# Designing a nanobody against a glycosyltransferase family 28 domain

The target is a glycosyltransferase family 28 C-terminal domain protein from Bacillota.

Target sequence: MIFVTVGTHEQQFNRLIKEVDRLKGEGFIQDEVFIQTGYSSYIPQYCEWEKIISYEKMNKLIEGSDVIITHGGPATFMGVFAKGKTPIVVPRQKNLESM

Starting nanobody, numbered sequentially along the chain: QVQLVESGGGSVQAGGSLRLSCAASGYTSNIQAIAWFRQAPGKGDERVAVIIKEFGITNYADSVKGRFTISQDNAKNTVYLQMNSLKPEDTALYYCASKLRLSDDKTTTNWGQGTQVTVSS

Every structure and binding effect here is a computer prediction, and none has been measured.

## The rim of the interface

Would T107S be worth keeping?

Result: Not especially; predicted binding barely changes. In CDR3, threonine and serine both only graze the target's Glu26, so the lost methyl seems to do little. The starting sequence remains the parent, the best design so far and the base for each mutation.

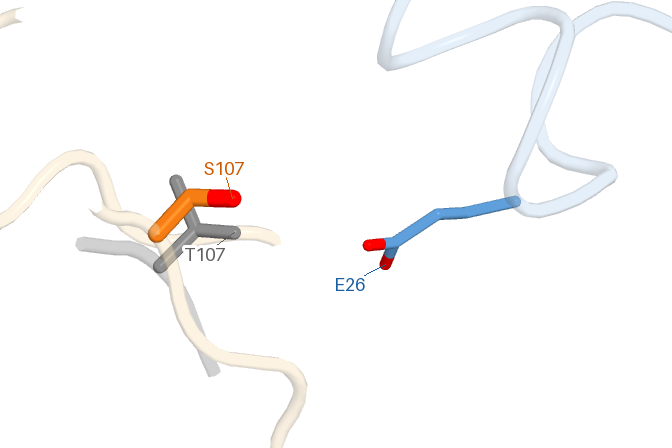
T107S beside target Glu26, with the old side chain gray, the new one orange and target residues blue. The close-ups each come from a single predicted structure, whose polar contacts are dashed; the text counts only contacts that most of the models share.

Is the Q32L design worse at binding than the parent?

Result: No, it is predicted to be equivalent. Gln32 in CDR1 hydrogen-bonds to target Glu19, whereas leucine rests against it. That bond appears replaceable, and the parent stays.

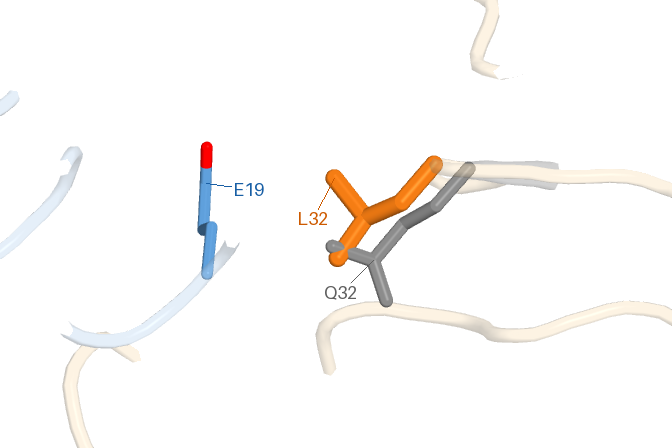
Q32L beside target Glu19.

How does Q32H+N59H stack up against the parent?

Result: Roughly level in predicted binding, so neither is kept. His32 preserves the hydrogen bond to target Glu19 and adds packing. In CDR2, His59 keeps asparagine's bond to target Asp31 and also lies against Ile2 and Val67. Extra contacts need not bring a gain.

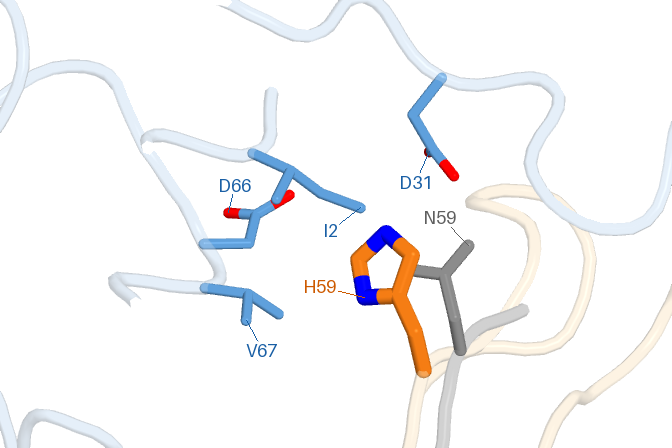
N59H with target Ile2, Asp31, Asp66 and Val67.

## CDR3 and the target's charged helix

True or false: A33R+R101D strengthens binding.

Result: False; predicted binding weakens, no reliable pose emerges, and the pair is dropped. The parent's Ala33 in CDR1 sits against target Phe28, where arginine may be too large. Its Arg101 in CDR3 forms a salt bridge with target Glu19, which aspartate would repel, though it might suit nearby Arg15 and Arg22. Either mutation could be responsible.

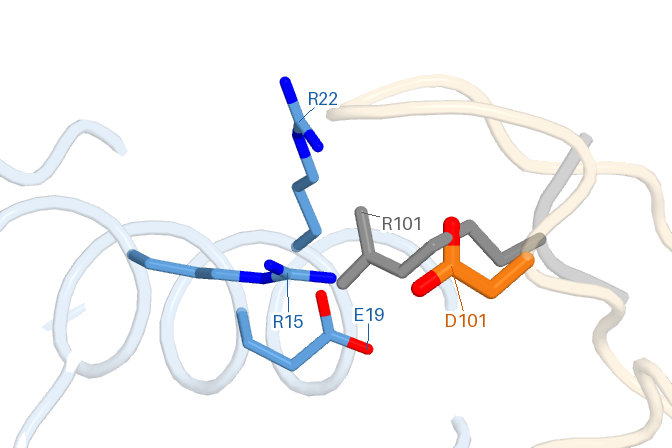
R101D laid onto the parent's pose, with target Arg15, Glu19 and Arg22.

How does D104T affect this binder?

Result: It probably matches the parent, which stays. Asp104 in CDR3 hydrogen-bonds to target Arg22 through the backbone, while threonine only brushes that residue. Neither the bond nor the charge seems essential here.

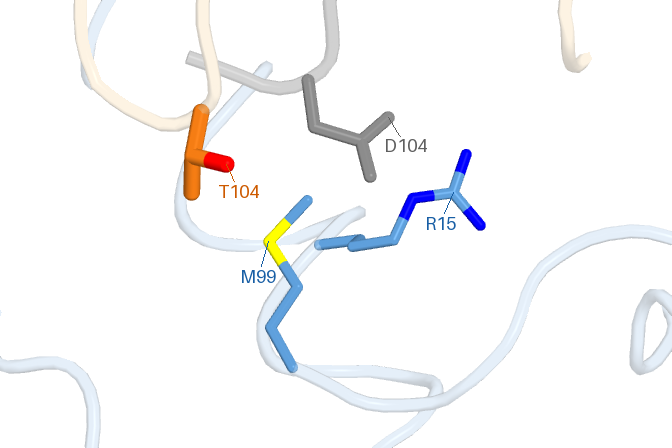
D104T with target Arg15 and Met99.

If Q32G+K99W were adopted, would binding benefit?

Result: Not especially; the prediction hardly moves, and the pair is set aside. Gly32 gives up the bond to target Glu19. In CDR3, Trp99 trades lysine's salt bridge with target Glu26 for broad packing across Glu19, Arg22, Leu23, Glu26 and Phe28. Gains and losses may cancel.

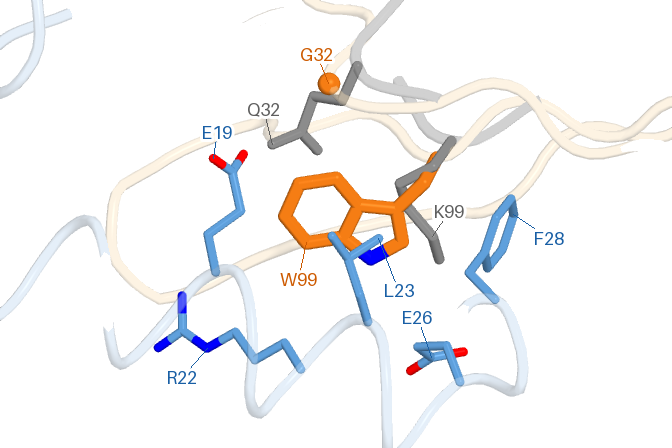
Q32G+K99W with target Glu19, Arg22, Leu23, Glu26 and Phe28.

## CDR1, CDR2 and the target's nonpolar surface

Does F55E bind less well than the parent?

Result: Yes, it is predicted to be worse, with no dependable pose, and is discarded. Phe55 in CDR2 nestles among the target's Leu16, Glu19, Val20, Ile69 and Val90. Glutamate would replace the ring with a charge in a mostly oily pocket, beside another acid, which probably explains the loss.

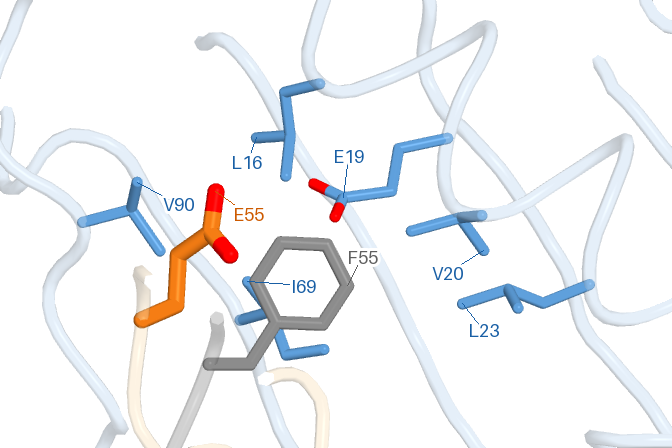
F55E with target Leu16, Glu19, Val20, Leu23, Ile69 and Val90.

Where does Q32I+E54V stand against the parent?

Result: Ahead in predicted binding, and it becomes the parent. Ile32 exchanges the bond to target Glu19 for packing on Leu23. Val54 in CDR2 makes no steady contact, but removes a negative charge that lay close to Glu19. The binder's Phe37 and Ala97 also gain contacts with target Gly27 and Phe28, respectively. Less repulsion and better packing are both plausible causes.

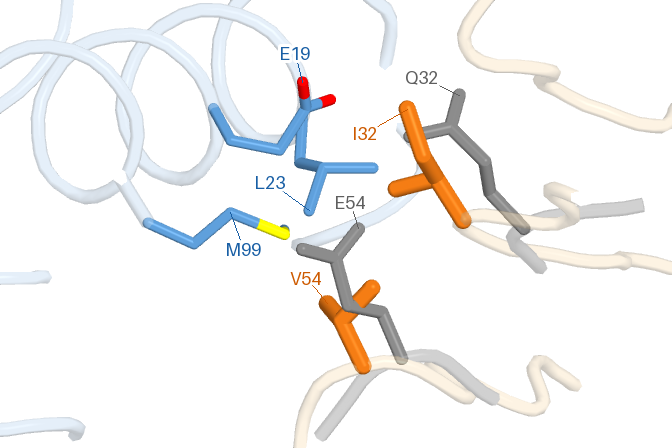
Q32I+E54V with target Glu19, Leu23 and Met99.

True or false: A33N tightens binding.

Result: False; modelled binding weakens, so Ala33 stays. Asparagine still touches target Phe28, but the pose shifts. The binder's Ala35 loses Phe28, and its framework Arg47 moves its hydrogen bond from the backbone of Phe28 to that of Gly27. A larger, polar side chain seems to fit poorly beside this ring.

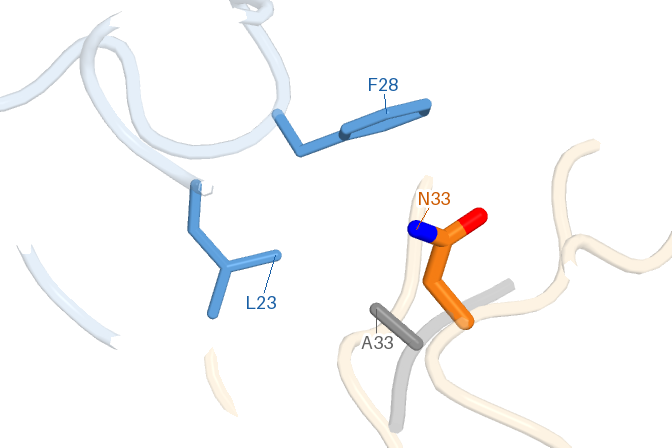
A33N with target Leu23 and Phe28.

What does I52G+V54I do to this binder?

Result: It probably falls far below the parent, has no credible pose, and is dropped. Ile52 in CDR2 lies against target Ile29, whereas Val54 has no steady partner. Glycine would remove that packing and could loosen the loop, making it the likelier cause, though this pair cannot prove it.

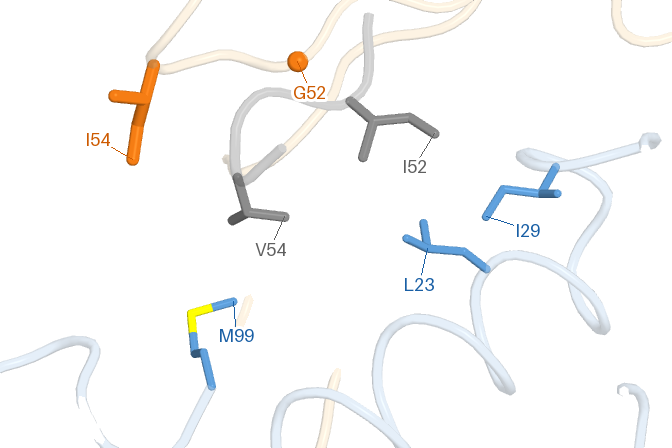
I52G+V54I laid onto the parent's pose, with target Leu23, Ile29 and Met99.

## The loops along the target's helix

Would V54H+T109V be worth adopting?

Result: No, predicted binding declines sharply and no pose is convincing. Thr109 in CDR3 hydrogen-bonds to target Glu26 and touches Phe28; valine has a similar shape but no hydroxyl for that bond. Histidine also adds bulk at position 54, where valine had no steady contact, so the cause is unresolved.

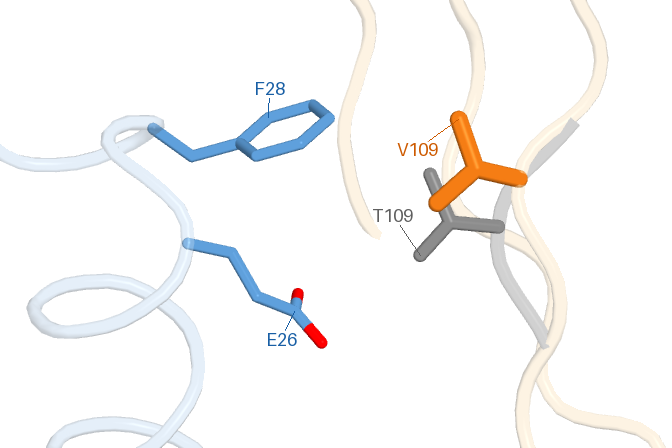
T109V with target Glu26 and Phe28.

Is R101N a weaker binder than the parent?

Result: Yes, it is computed to be weaker, so Arg101 stays. Arginine forms a salt bridge with target Glu19 and lies against Arg15 despite their like charges. Asparagine offers only a hydrogen bond to Glu19, and the binder's Val50 and Ala97 lose touch with target Phe28. Arginine's reach and charge apparently outweigh the repulsion.

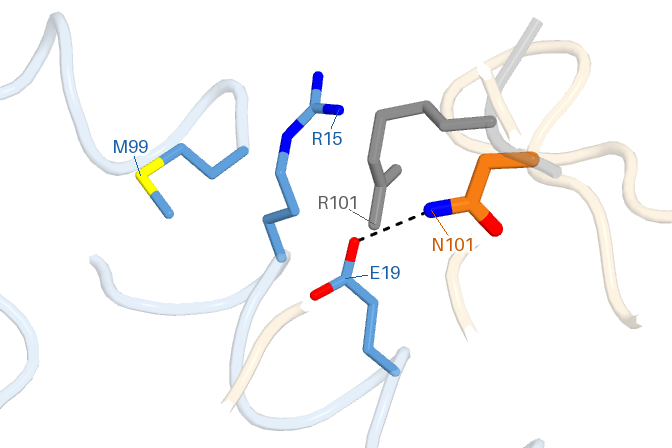
R101N with target Arg15, Glu19 and Met99.

How does I32V+D105E compare with the parent?

Result: Behind it in predicted binding, and it is not kept. The shorter Val32 touches target Glu19 instead of Leu23, while CDR3 position 105 only skims Arg22 with either acid. The binder's Val50 and Ala97 again lose target Phe28. Reduced nonpolar packing may be the cause, though neither mutation is isolated.

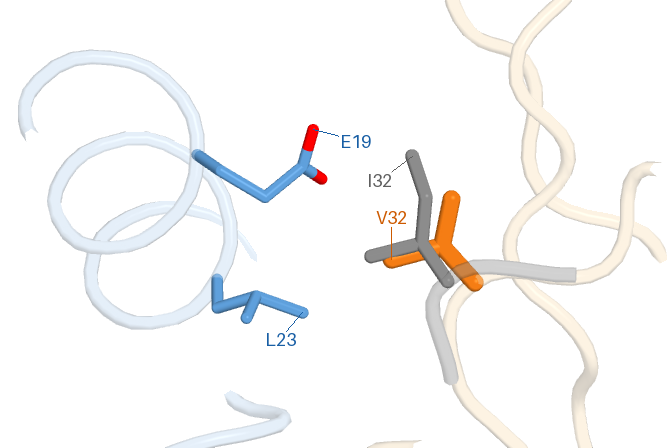
I32V with target Glu19 and Leu23.

True or false: F55G+D104V improves binding.

Result: False; predicted binding is far weaker, without a trustworthy pose, and the parent stays. Glycine would empty the pocket that Phe55 fills, and valine cannot make the salt bridge that Asp104 now forms with target Arg15. The earlier F55E result points toward the missing ring, but both losses may count.

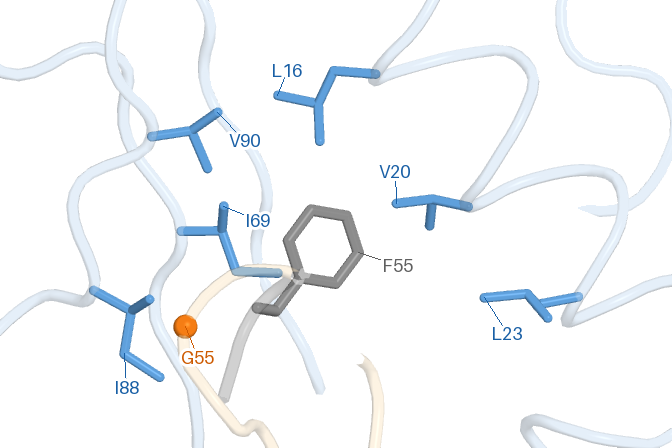
F55G with target Leu16, Val20, Leu23, Ile69, Ile88 and Val90.

How does K99I fare against the parent?

Result: It probably outperforms it, and is carried forward. Lys99 forms a salt bridge with target Glu26 and touches Phe28. Isoleucine gives up the bridge but packs against Arg22, Leu23 and Phe28, and the binder's Thr107 gains hydrogen bonds and packing with Arg22. A compact nonpolar side chain seems to seat CDR3 better than lysine does.

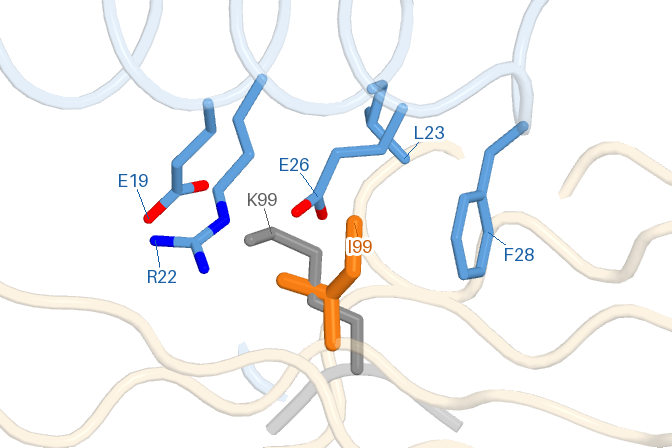
K99I with target Glu19, Arg22, Leu23, Glu26 and Phe28.

If I99R+D105N were adopted, would it pay off?

Result: Not especially; predicted binding is much the same, so Ile99 stays. Arg99 bridges to target Glu19 and Glu26, but loses Leu23 and Phe28 and brings its charge near Arg22. Asn105 has no steady contact, where aspartate only grazed target Lys18. Salt bridges may be compensating for lost packing.

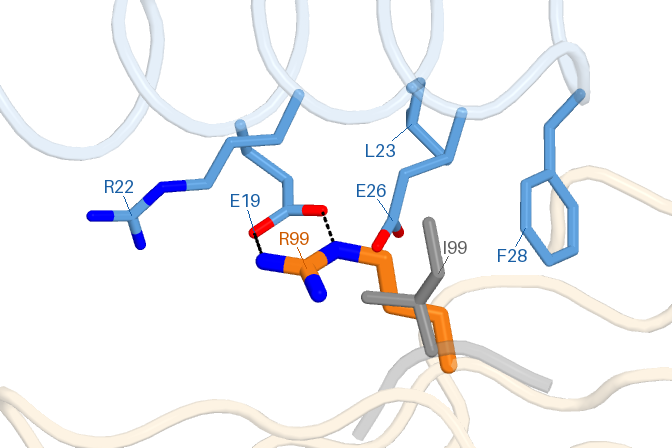
I99R with target Glu19, Arg22, Leu23, Glu26 and Phe28.

## Around the target's Glu19 and Leu23

Is V54I+N59S worse at binding than the parent?

Result: No, it is predicted to be better, and becomes the parent. Val54 grazes target Glu19 and Met99, while Ile54 grazes Glu19, Leu23 and Val90. Ser59 loses the hydrogen bond to target Asp31. These contacts do not explain the gain, although the tolerance of Ile54 strengthens the case against I52G earlier.

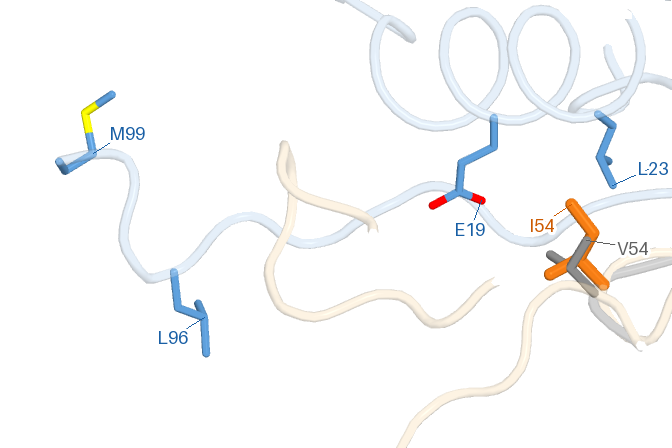
V54I with target Glu19, Leu23, Leu96 and Met99.

How does I32F+D104E measure up?

Result: Far behind the parent in the prediction, with no reliable pose, so it is discarded. Ile32 fits against target Glu19 and Leu23, where a rigid ring might crowd the interface. Glu104 keeps aspartate's charge, but its extra length could disturb the salt bridge with target Arg15. The two effects cannot be separated.

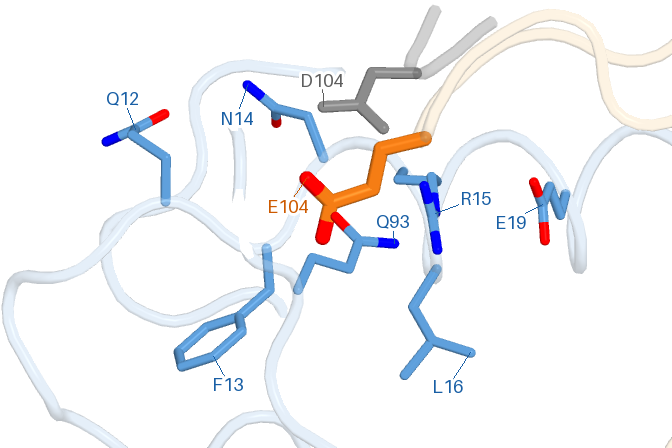
D104E laid onto the parent's pose, with target Gln12, Phe13, Asn14, Arg15, Leu16, Glu19 and Gln93.

True or false: I32L+I99G strengthens binding.

Result: False; predicted binding is far weaker, and the pair is dropped. Leu32 keeps isoleucine's contacts with target Glu19 and Leu23, but Gly99 loses Arg22 and Leu23 and scarcely reaches Phe28. The pose shifts, and the binder's Phe37 loses target Gly27 and Phe28. The missing side chain at position 99 is the likelier cause.

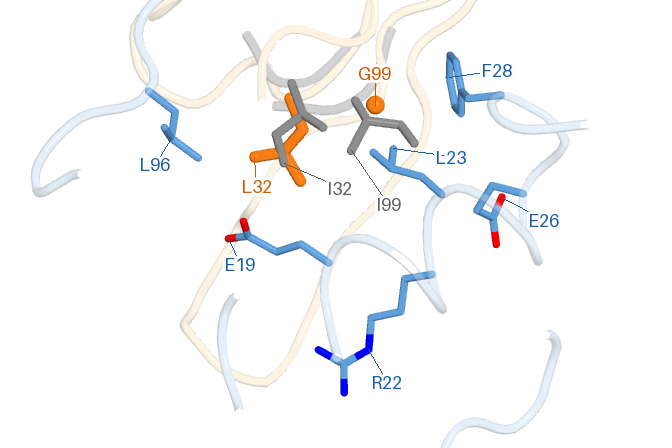
I32L+I99G with target Glu19, Arg22, Leu23, Glu26, Phe28 and Leu96.

## What this target wants from a binder

The best design carries Q32I+E54I+N59S+K99I. It is predicted to bind far better than the starting nanobody, with moderate confidence in the modelled interface.

Final sequence: QVQLVESGGGSVQAGGSLRLSCAASGYTSNIIAIAWFRQAPGKGDERVAVIIKIFGITSYADSVKGRFTISQDNAKNTVYLQMNSLKPEDTALYYCASILRLSDDKTTTNWGQGTQVTVSS

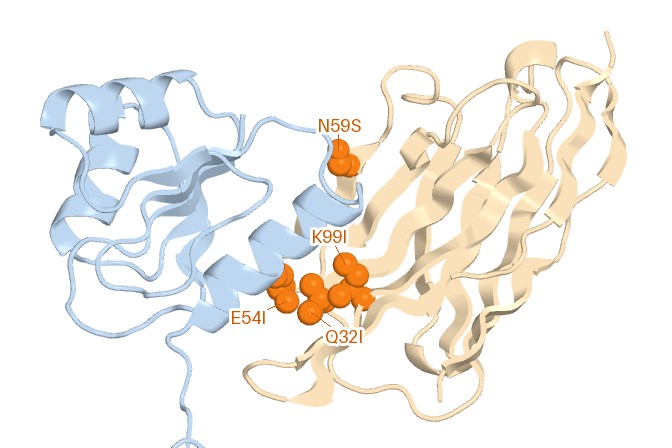
The whole final complex, with the target pale blue, the binder pale orange and side chains that differ from the start as orange spheres.

The predictions favor two nonpolar anchors. The binder's Phe55 fills the pocket formed by target Leu16, Val20, Ile69 and Val90, supported by Ile52 against target Ile29. Target Phe28 is surrounded by the binder's Ala33, Ala35, Phe37, Val50, Ala97, Ile99 and Thr109, with Arg47 bonding to its backbone.

Along the target's helix, they favor isoleucine at binder positions 32 and 99, both against Leu23. Position 99 appears to need a substantial side chain, and arginine can also serve when paired with D105N. Isoleucine at 54 and serine at 59 are favored together, with their separate contributions unknown. Among the binder's polar residues, Arg101 has the clearest support, pairing with target Glu19. Asp104 against target Arg15, and Thr107 and Thr109 against Arg22 and Glu26, complete the modelled network.

The predictions argue against a charge at binder position 55, a larger polar residue at 33 and the loss of arginine at 101. On the less certain evidence of paired mutations, they also discourage glycine at 52, 55 or 99, an acid at 54, phenylalanine at 32 and removing the hydroxyl at 109.